A phenylalanine, with its flat, nonpolar ring, sits in a loop of our target, a DUF1643 domain-containing protein from Eubacteriales. What should a nanobody offer the surface around it? All structures and binding effects here are model predictions, not experimental findings.

Target: MSMANTIETNSTVKTTAVFSKNRKDRYLLKAEWDSNKKSFAIIMTFPSSADELTLNQTTMLVSNEAIKNDFGSVSIVNVFSSINNEAPKIDKTNTSIVMRECENADTIIVAYGRNTSHEEEKRTF

Starting nanobody: QVQLVESGGGLVQTGDSLRLSCAASGRDFRIILMGWFRQAPGKERELVAAIVLIDGYTYYADFAKGRFTISRDNAKNMLYLRMSSLKPEDTAVYYCAALVLRKSSGSRSLEYYWGQGTQVTVSS

The two are predicted to dock like this:
């Protein structure tokens, strides 16, 4: 009755991570919040330690950028799947997942480095 | 369609140096990663060195560290492998490979492309 003039909003995000059994490789980190909107994929060099529940700064920045640009999902994939910059060999599982996510995405951005720069890496395919 | 053409292989002696080149050609593509692989008779193909084109990150197999240098010329879509202090165990067919992002009307693909290979033979 004496409540302030407020509104409540809600949202749901489905997150998916794909790891190797020993969790030394991360092949995919995906977040989806609106299936009616465009999909966005970003290719980075190495995966962070983030997972479907534990976000880090890079995951947060990429997701917020996707939301700002009216995308409904983001898929984070990598050239090398090894977490913590371990030097990988050619990994067919990683290649297959990267191909799938890129084929399904409406926009693909290639980015690099631990501290992803927004200037050069936001080139759209 | 992307084509990779290697050159620079040959017969050399132990201790010699050799430079391999790889040219990438085609339309409507962006190269994400390029690398060199090798295959000796009776062995599986193994990664020698790779470079991620957007950030310049380089990877070297243990046997290549300190002896081989991978480099690129972005303007020409050229990849190089400078091999020094060559040993008989470096004898193999060397392959250029590229991970390529292609854009066409309404679709995209991300595929590895391979060259035909160039023979390097190091005599003792």
């Amino acid at each position: 009755m004496s409540m302030a003039n407020t509104i409540e909003t809600n949202s749901t995000v489905k997150t998916t991570a794909v790891f190797s059994k020993n969790r030394k490789d991360r092949y995919l980190l995906k977040a989806e919040w609106d299936s009616n909107k465009k999909s966005f994929a970003i290719i980075m060099t190495f995966p962070s330690s983030a997972d479907e529940l534990t976000l880090n700064q890079t995951t947060m920045l990429v997701s917020n950028e996707a939301i700002k640009n009216d995308f409904g999902s983001v898929s984070i994939v990598n050239v090398f799947s090894s977490i913590n910059n371990e030097a990988p060999k050619i990994d067919k599982t990683n290649t297959s997942i990267v191909m799938r996510e890129c084929e399904n995405a409406d926009t693909i951005i290639v980015a690099y480095g631990r501290n992803t720069s927004h200037e050069e890496e936001k080139r759209t395919f | 369609q992307v084509q990779l053409v290697e050159s620079g292989g040959g017969l050399v002696q132990t201790g010699d140096s050799l430079r391999l080149s790889c040219a990438a050609s085609g339309r409507d593509f962006r190269i994400i990663l390029m690398g060199w692989f090798r295959q000796a008779p009776g062995k599986e193909r193994e990664l020698v060195a790779a470079i991620v084109l957007i950030d310049g990150y380089t990877y070297y197999a243990d046997f290549a560290k300190g002896r081989f240098t991978i480099s690129r010329d972005n303007a020409k879509n050229m990849l190089y492998l400078r091999m020094s202090s060559l040993k008989p165990e470096d004898t193999a067919v060397y392959y250029c490979a590229a991970l390529v992002l292609r854009k066409s009307s309404g679709s995209r693909s991300l595929e590895y492309y391979w060259g035909q290979g160039t023979q390097v033979t190091v005599s003792s």

Numbering runs sequentially along each chain, without an antibody scheme. Each step modifies the template, the best design so far. The starting nanobody cannot be placed reliably on the target.

## Position 107 in CDR3

If the binder carried S107->R, would its binding get stronger? Yes, it is predicted to, and this becomes the template.

The nanobody now settles into a defined pose, yet its new arginine makes no lasting contact with the target. The contacts do not explain the gain.

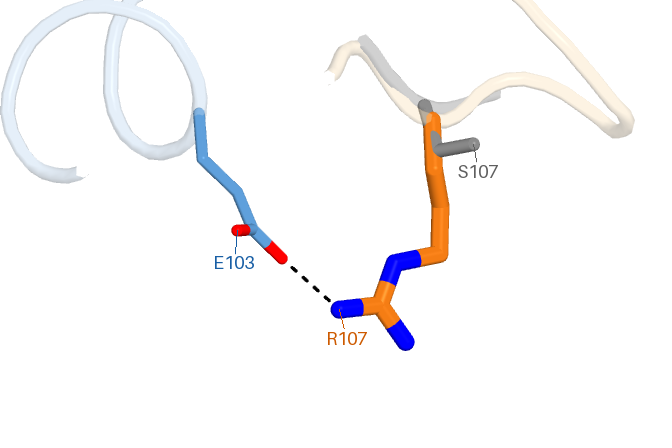
Binder S107->R with target E103, showing the old side chain in gray, the new one in orange and the target in blue. These views use one predicted model apiece and draw its polar contacts as dashes; the description keeps to bonds found in a majority of the models.

## A tyrosine and an arginine

How would you rate Y57->T together with R108->K? Harmful to predicted binding, most likely, so we keep the template.

Binder Y57, in CDR2, rests against target T45, F46 and F80. Binder R108, in CDR3, lies against target I108 and hydrogen-bonds to the backbone of A105, D106 and F125. The variant has no reliable pose. Threonine lacks the broad ring and lysine offers fewer hydrogen bonds, so either could be responsible.

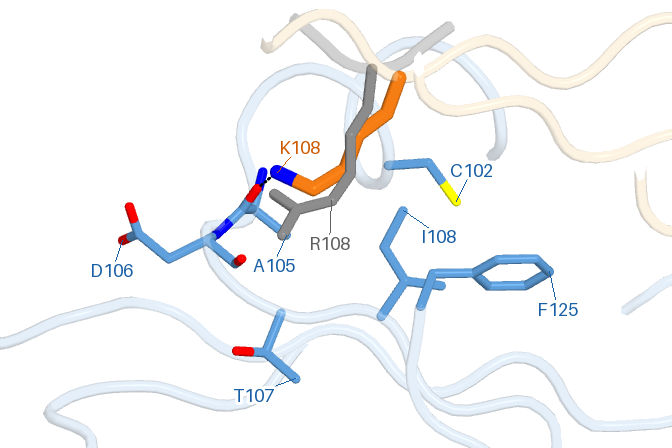
Binder R108->K with target C102, A105, D106, I108 and F125.

## Positions 52, 54 and 108

If we swap in V52->D, I54->T and R108->K, does the binder hold on any differently? Yes, its modelled hold is far weaker, and the template stays.

In the template, binder V52 meets target V79 and F80, while binder I54 meets target V110, A111 and Y112. After the substitutions, the placement becomes uncertain. Burying polar groups against these largely nonpolar partners is probably costly, though R108->K may share the blame.

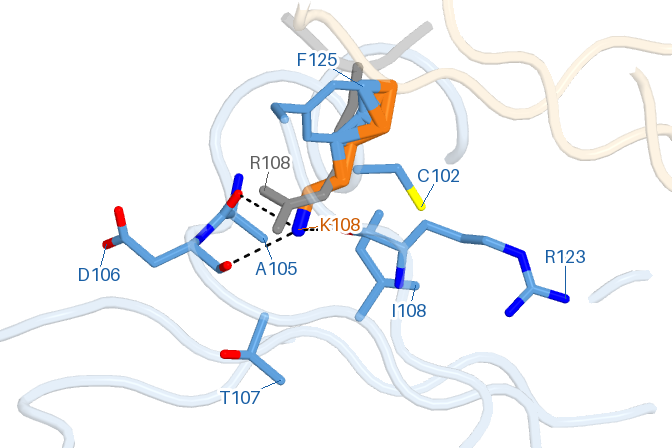
Binder R108->K with target A105, D106, I108, R123 and F125.

## Positions 99 and 112

If L99->F and Y112->W were made in the binder, would binding suffer? No, it is predicted to improve, and both enter the template.

Binder L99 has no regular partner, whereas F99 reaches target V79 and V98. Binder Y112 touches target T95, whereas W112 lies against V79, I90 and F80, our opening phenylalanine. The larger rings plausibly cover this nonpolar patch better, though we cannot separate their contributions.

The pose also shifts. Framework F37 and L47 meet target F80, and framework E44 forms a salt bridge with target K89. Binder D55 loses its hydrogen bond to target T45, and binder Y57 leaves target T45 and F46.

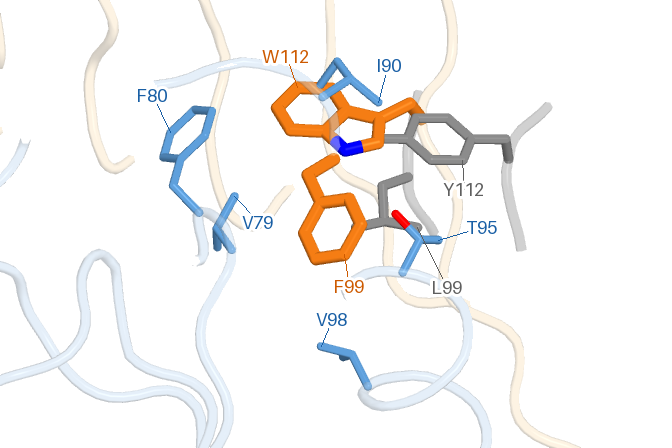
Binder Y112->W and L99->F with target V79, F80, I90, T95 and V98.

## One substitution in each CDR

Are I32->E, Y59->D and L110->P bad news for binding? Yes, very bad news in the prediction, and none is kept.

Binder I32 contacts target V110; binder Y59 contacts target F46, N85 and P88; and binder L110 nestles among target I43, V98 and C102. The variant finds no dependable pose. Two carboxylates probably suit these surroundings poorly, while proline removes leucine's reach and constrains the backbone.

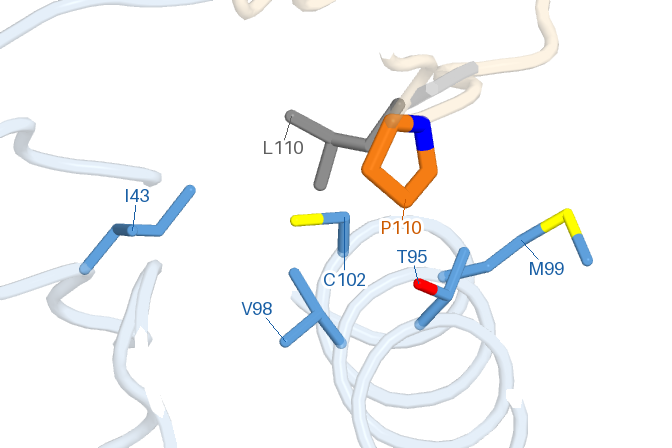
Binder L110->P with target I43, T95, V98, M99 and C102.

## Position 102 in CDR3

Would the binder bind more strongly with R102->Y? No, predicted binding stays about the same, and the template keeps arginine.

Binder R102 only grazes target F125, and tyrosine finds no consistent partner. The position seems too peripheral for this exchange to matter.

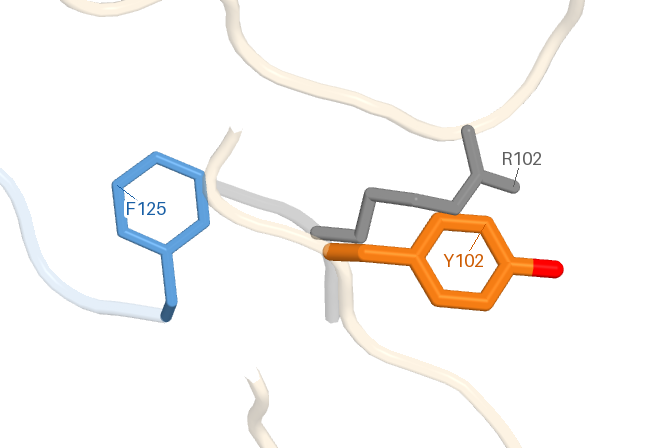
Binder R102->Y with target F125.

## Two lysines

How should we rate L33->K with R108->K? Most likely very harmful to modelled binding, so the template stands.

Binder L33, in CDR1, leans on target F80. Binder R108 touches target I108 and now hydrogen-bonds to the backbone of C102, A105 and D106. With both lysines, no clear pose emerges. A charge against the target's ring is a plausible cause, but R108->K has appeared in three setbacks and never alone, so its share is unknown.

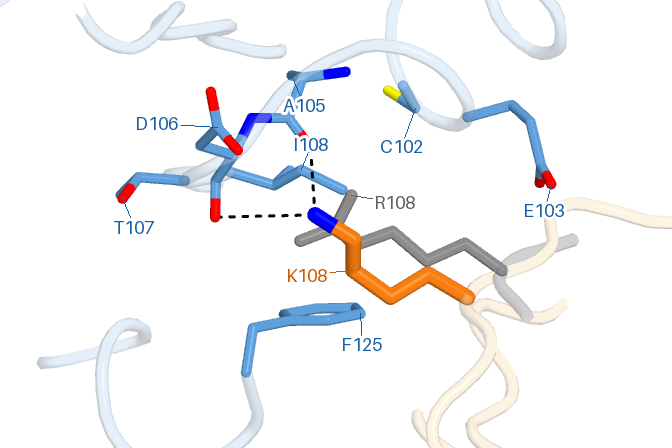
Binder R108->K with target C102, A105, D106, I108 and F125.

## Positions 53, 108 and 111

Does the binder hold on any differently with L53->W, R108->V and E111->D? Yes, it is predicted to hold on better, and all three join the template.

Binder V108 gives up arginine's backbone hydrogen bonds but stays against target I108, a natural partner for valine. Those bonds therefore appear dispensable. Binder position 53 has no lasting contact before or after, binder D111 newly brushes target T95, and binder I54 loses target R123. These contacts do not single out the source of the gain.

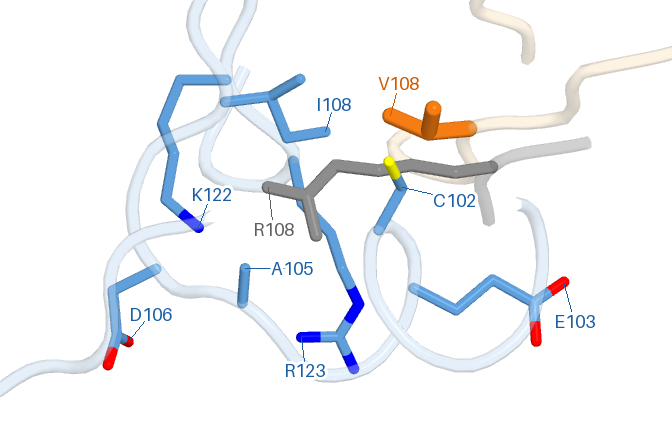
Binder R108->V with target C102, A105, D106, I108 and R123.

## Positions 54, 57 and 111

Would binding suffer under I54->D, Y57->P and D111->N? No, it is expected to hold steady, and we leave the template alone.

Binder position 54 trades packing on target Y112 for a glancing contact with R123. Binder P57 keeps target R114 but loses G113, and binder N111 skims target T95 as aspartate does. This part of CDR2 seems tolerant in the present pose.

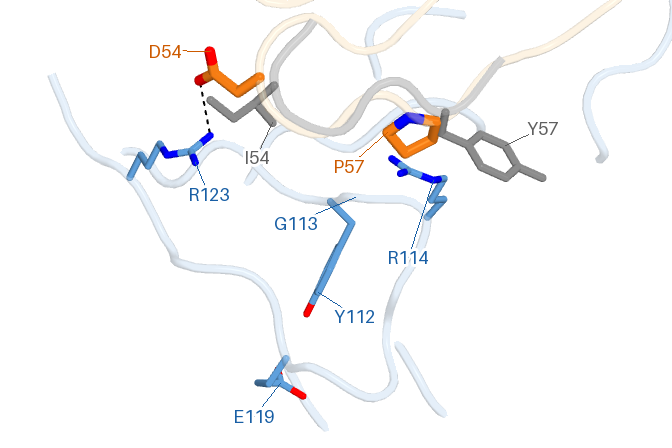
Binder Y57->P and I54->D with target Y112, G113, R114 and R123.

## Positions 52, 59 and 111

May I ask whether V52->I, Y59->T and D111->Y are bad news? Yes, computed binding is much worse, and the template is unchanged.

Binder V52 lightly touches target T45, Y112 and G113, while I52 settles against that tyrosine. Binder Y59 only skims target N85 in this template, while T59 meets target F46. Binder Y111 loses the faint contact with target T95. These modest differences do not explain so large a drop.

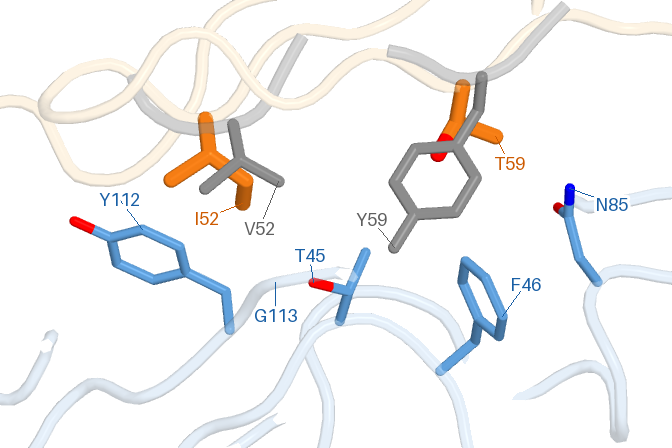
Binder Y59->T and V52->I with target T45, F46, N85, Y112 and G113.

## Positions 30, 99 and 103

If the binder carried R30->K, F99->W and K103->P, would binding get stronger? No, it is predicted to weaken instead, so none carries forward.

Binder W99 keeps target V79 and V98 and adds T95. Binder K30 and V108 gain target F125, which binder position 103 touches before and after. But the pose shifts: binder L110 leaves target I43, and binder W112 leaves target V79 and F80. Perhaps the bulkier ring displaces its neighbours, or proline reshapes CDR3.

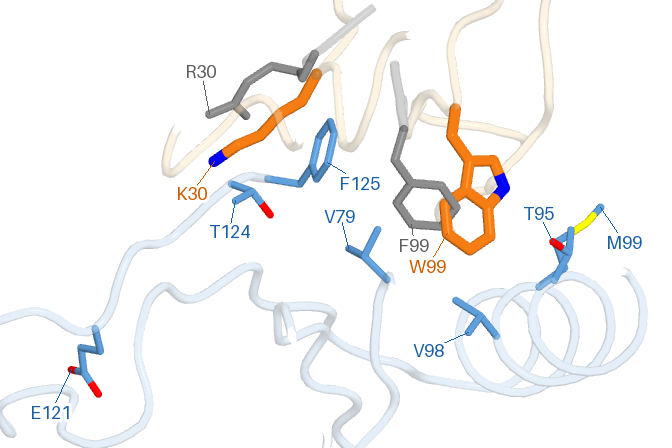
Binder F99->W and R30->K with target V79, T95, V98 and F125.

## Positions 109 and 112

What rating would you give S109->M with W112->Y? Most likely very harmful to predicted binding, and we retain the template.

Binder W112 spans target V79, F80 and I90; in the altered pose, tyrosine keeps only V79. Binder position 109 merely moves its light touch from target M99 to E103. Losing tryptophan's broad ring system is the likelier cause, although this step does not isolate it.

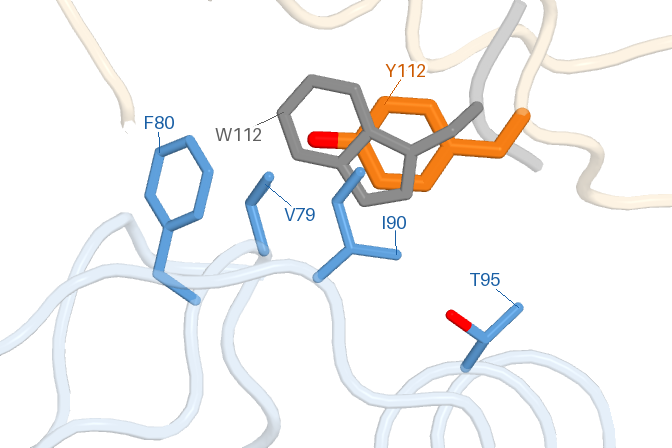
Binder W112->Y with target V79, F80, I90 and T95.

## Two serines and an arginine

If we swap in D55->S, Y57->S and K103->R, does the hold change? Yes, the modelled hold improves, giving us a new template.

Binder S55 stays against target Y112 but lacks aspartate's hydrogen bond to the G113 backbone. Binder S57 gives up target G113 and R114 and just reaches N115, while binder R103 loses target F125. Small side chains may sit more easily beside this target loop, but the contacts offer no clear reason for the gain.

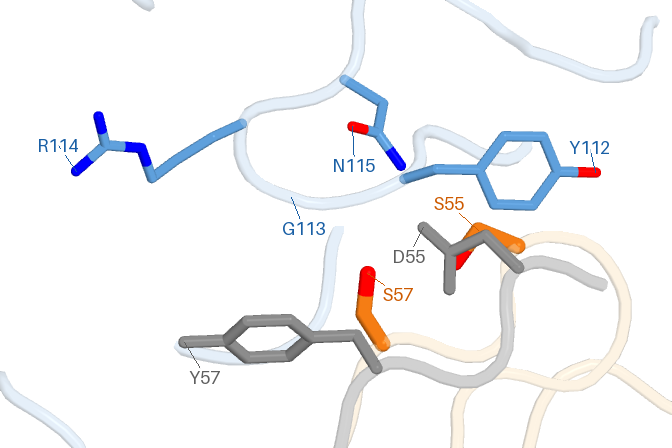
Binder D55->S and Y57->S with target Y112, G113, R114 and N115.

## Position 109 in CDR3

If S109->T were made, would binding suffer? No, it is predicted to hold steady, and the template keeps serine.

Threonine, with its extra methyl group, turns a glancing contact with target M99 into closer packing, apparently too small a change to matter.

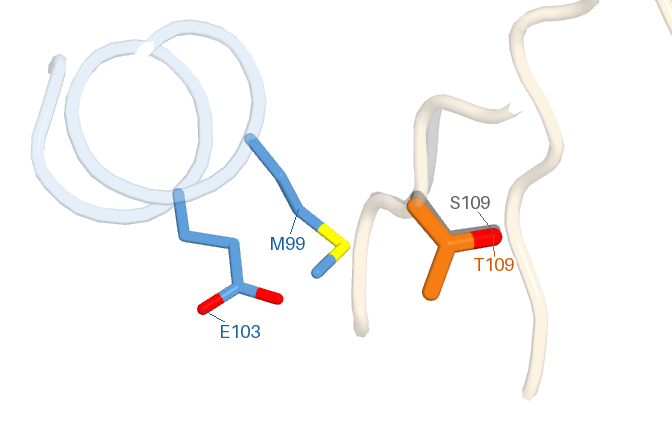
Binder S109->T with target M99 and E103.

## Three CDR3 substitutions

Are G106->A, V108->N and D111->L bad news for the binder? Yes, predicted binding falls sharply, and all three are set aside.

Binder V108 sits against target I108, whereas N108 only grazes it and E103. Binder position 106 remains without a stable partner, and position 111 shifts its light contact from target T95 to M99. A polar amide probably suits the target's isoleucine poorly, though the other substitutions may also disturb the loop.

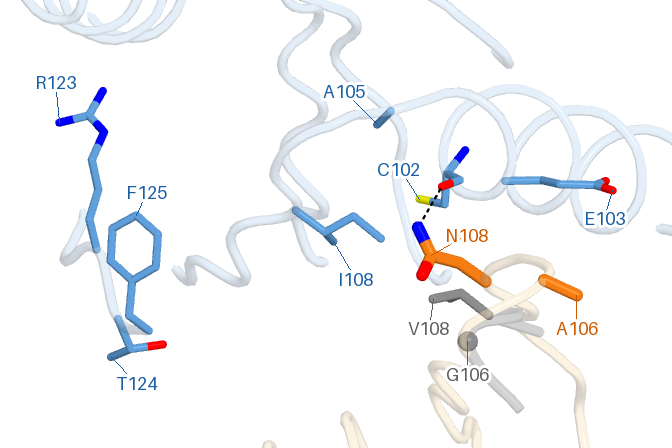
Binder V108->N and G106->A with target C102, E103, I108 and F125.

## What does this target want?

The best design combines S107->R, L99->F, Y112->W, L53->W, R108->V, E111->D, D55->S, Y57->S and K103->R. Its predicted binding is far better than the start's, with moderate confidence in the modelled interface.

Its sequence: QVQLVESGGGLVQTGDSLRLSCAASGRDFRIILMGWFRQAPGKERELVAAIVWISGSTYYADFAKGRFTISRDNAKNMLYLRMSSLKPEDTAVYYCAAFVLRRSSGRVSLDWYWGQGTQVTVSS

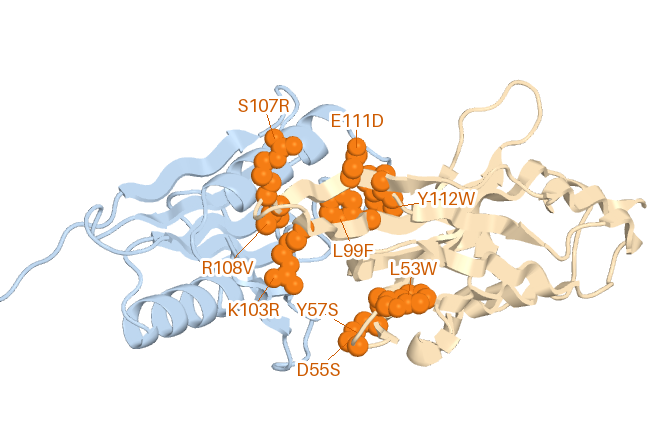
The whole final complex, with the target in pale blue, the binder in pale orange and side chains that differ from the start as orange spheres.

The predictions favor broad nonpolar cover around target V79, F80 and I90. Binder W112 spans all three, supported by L33, F37, L47, A50 and W114, while binder F99 bridges target V79 and the helix at V98. At the target's strands they favor aliphatic side chains: binder I32 on target V110, binder V108 on target I108, and binder L110 between target I43 and the helix. Binder Y59 lays a ring against target F46, N85 and P88, and binder E44 supplies a negative charge for target K89.

They disfavor charged or polar replacements at the nonpolar contacts, proline at binder position 110, a smaller ring at 112 and possibly a larger one at 99, though each warning comes from combined substitutions. Binder positions 54, 55, 57 and 102 appear to leave more room for variation in this pose.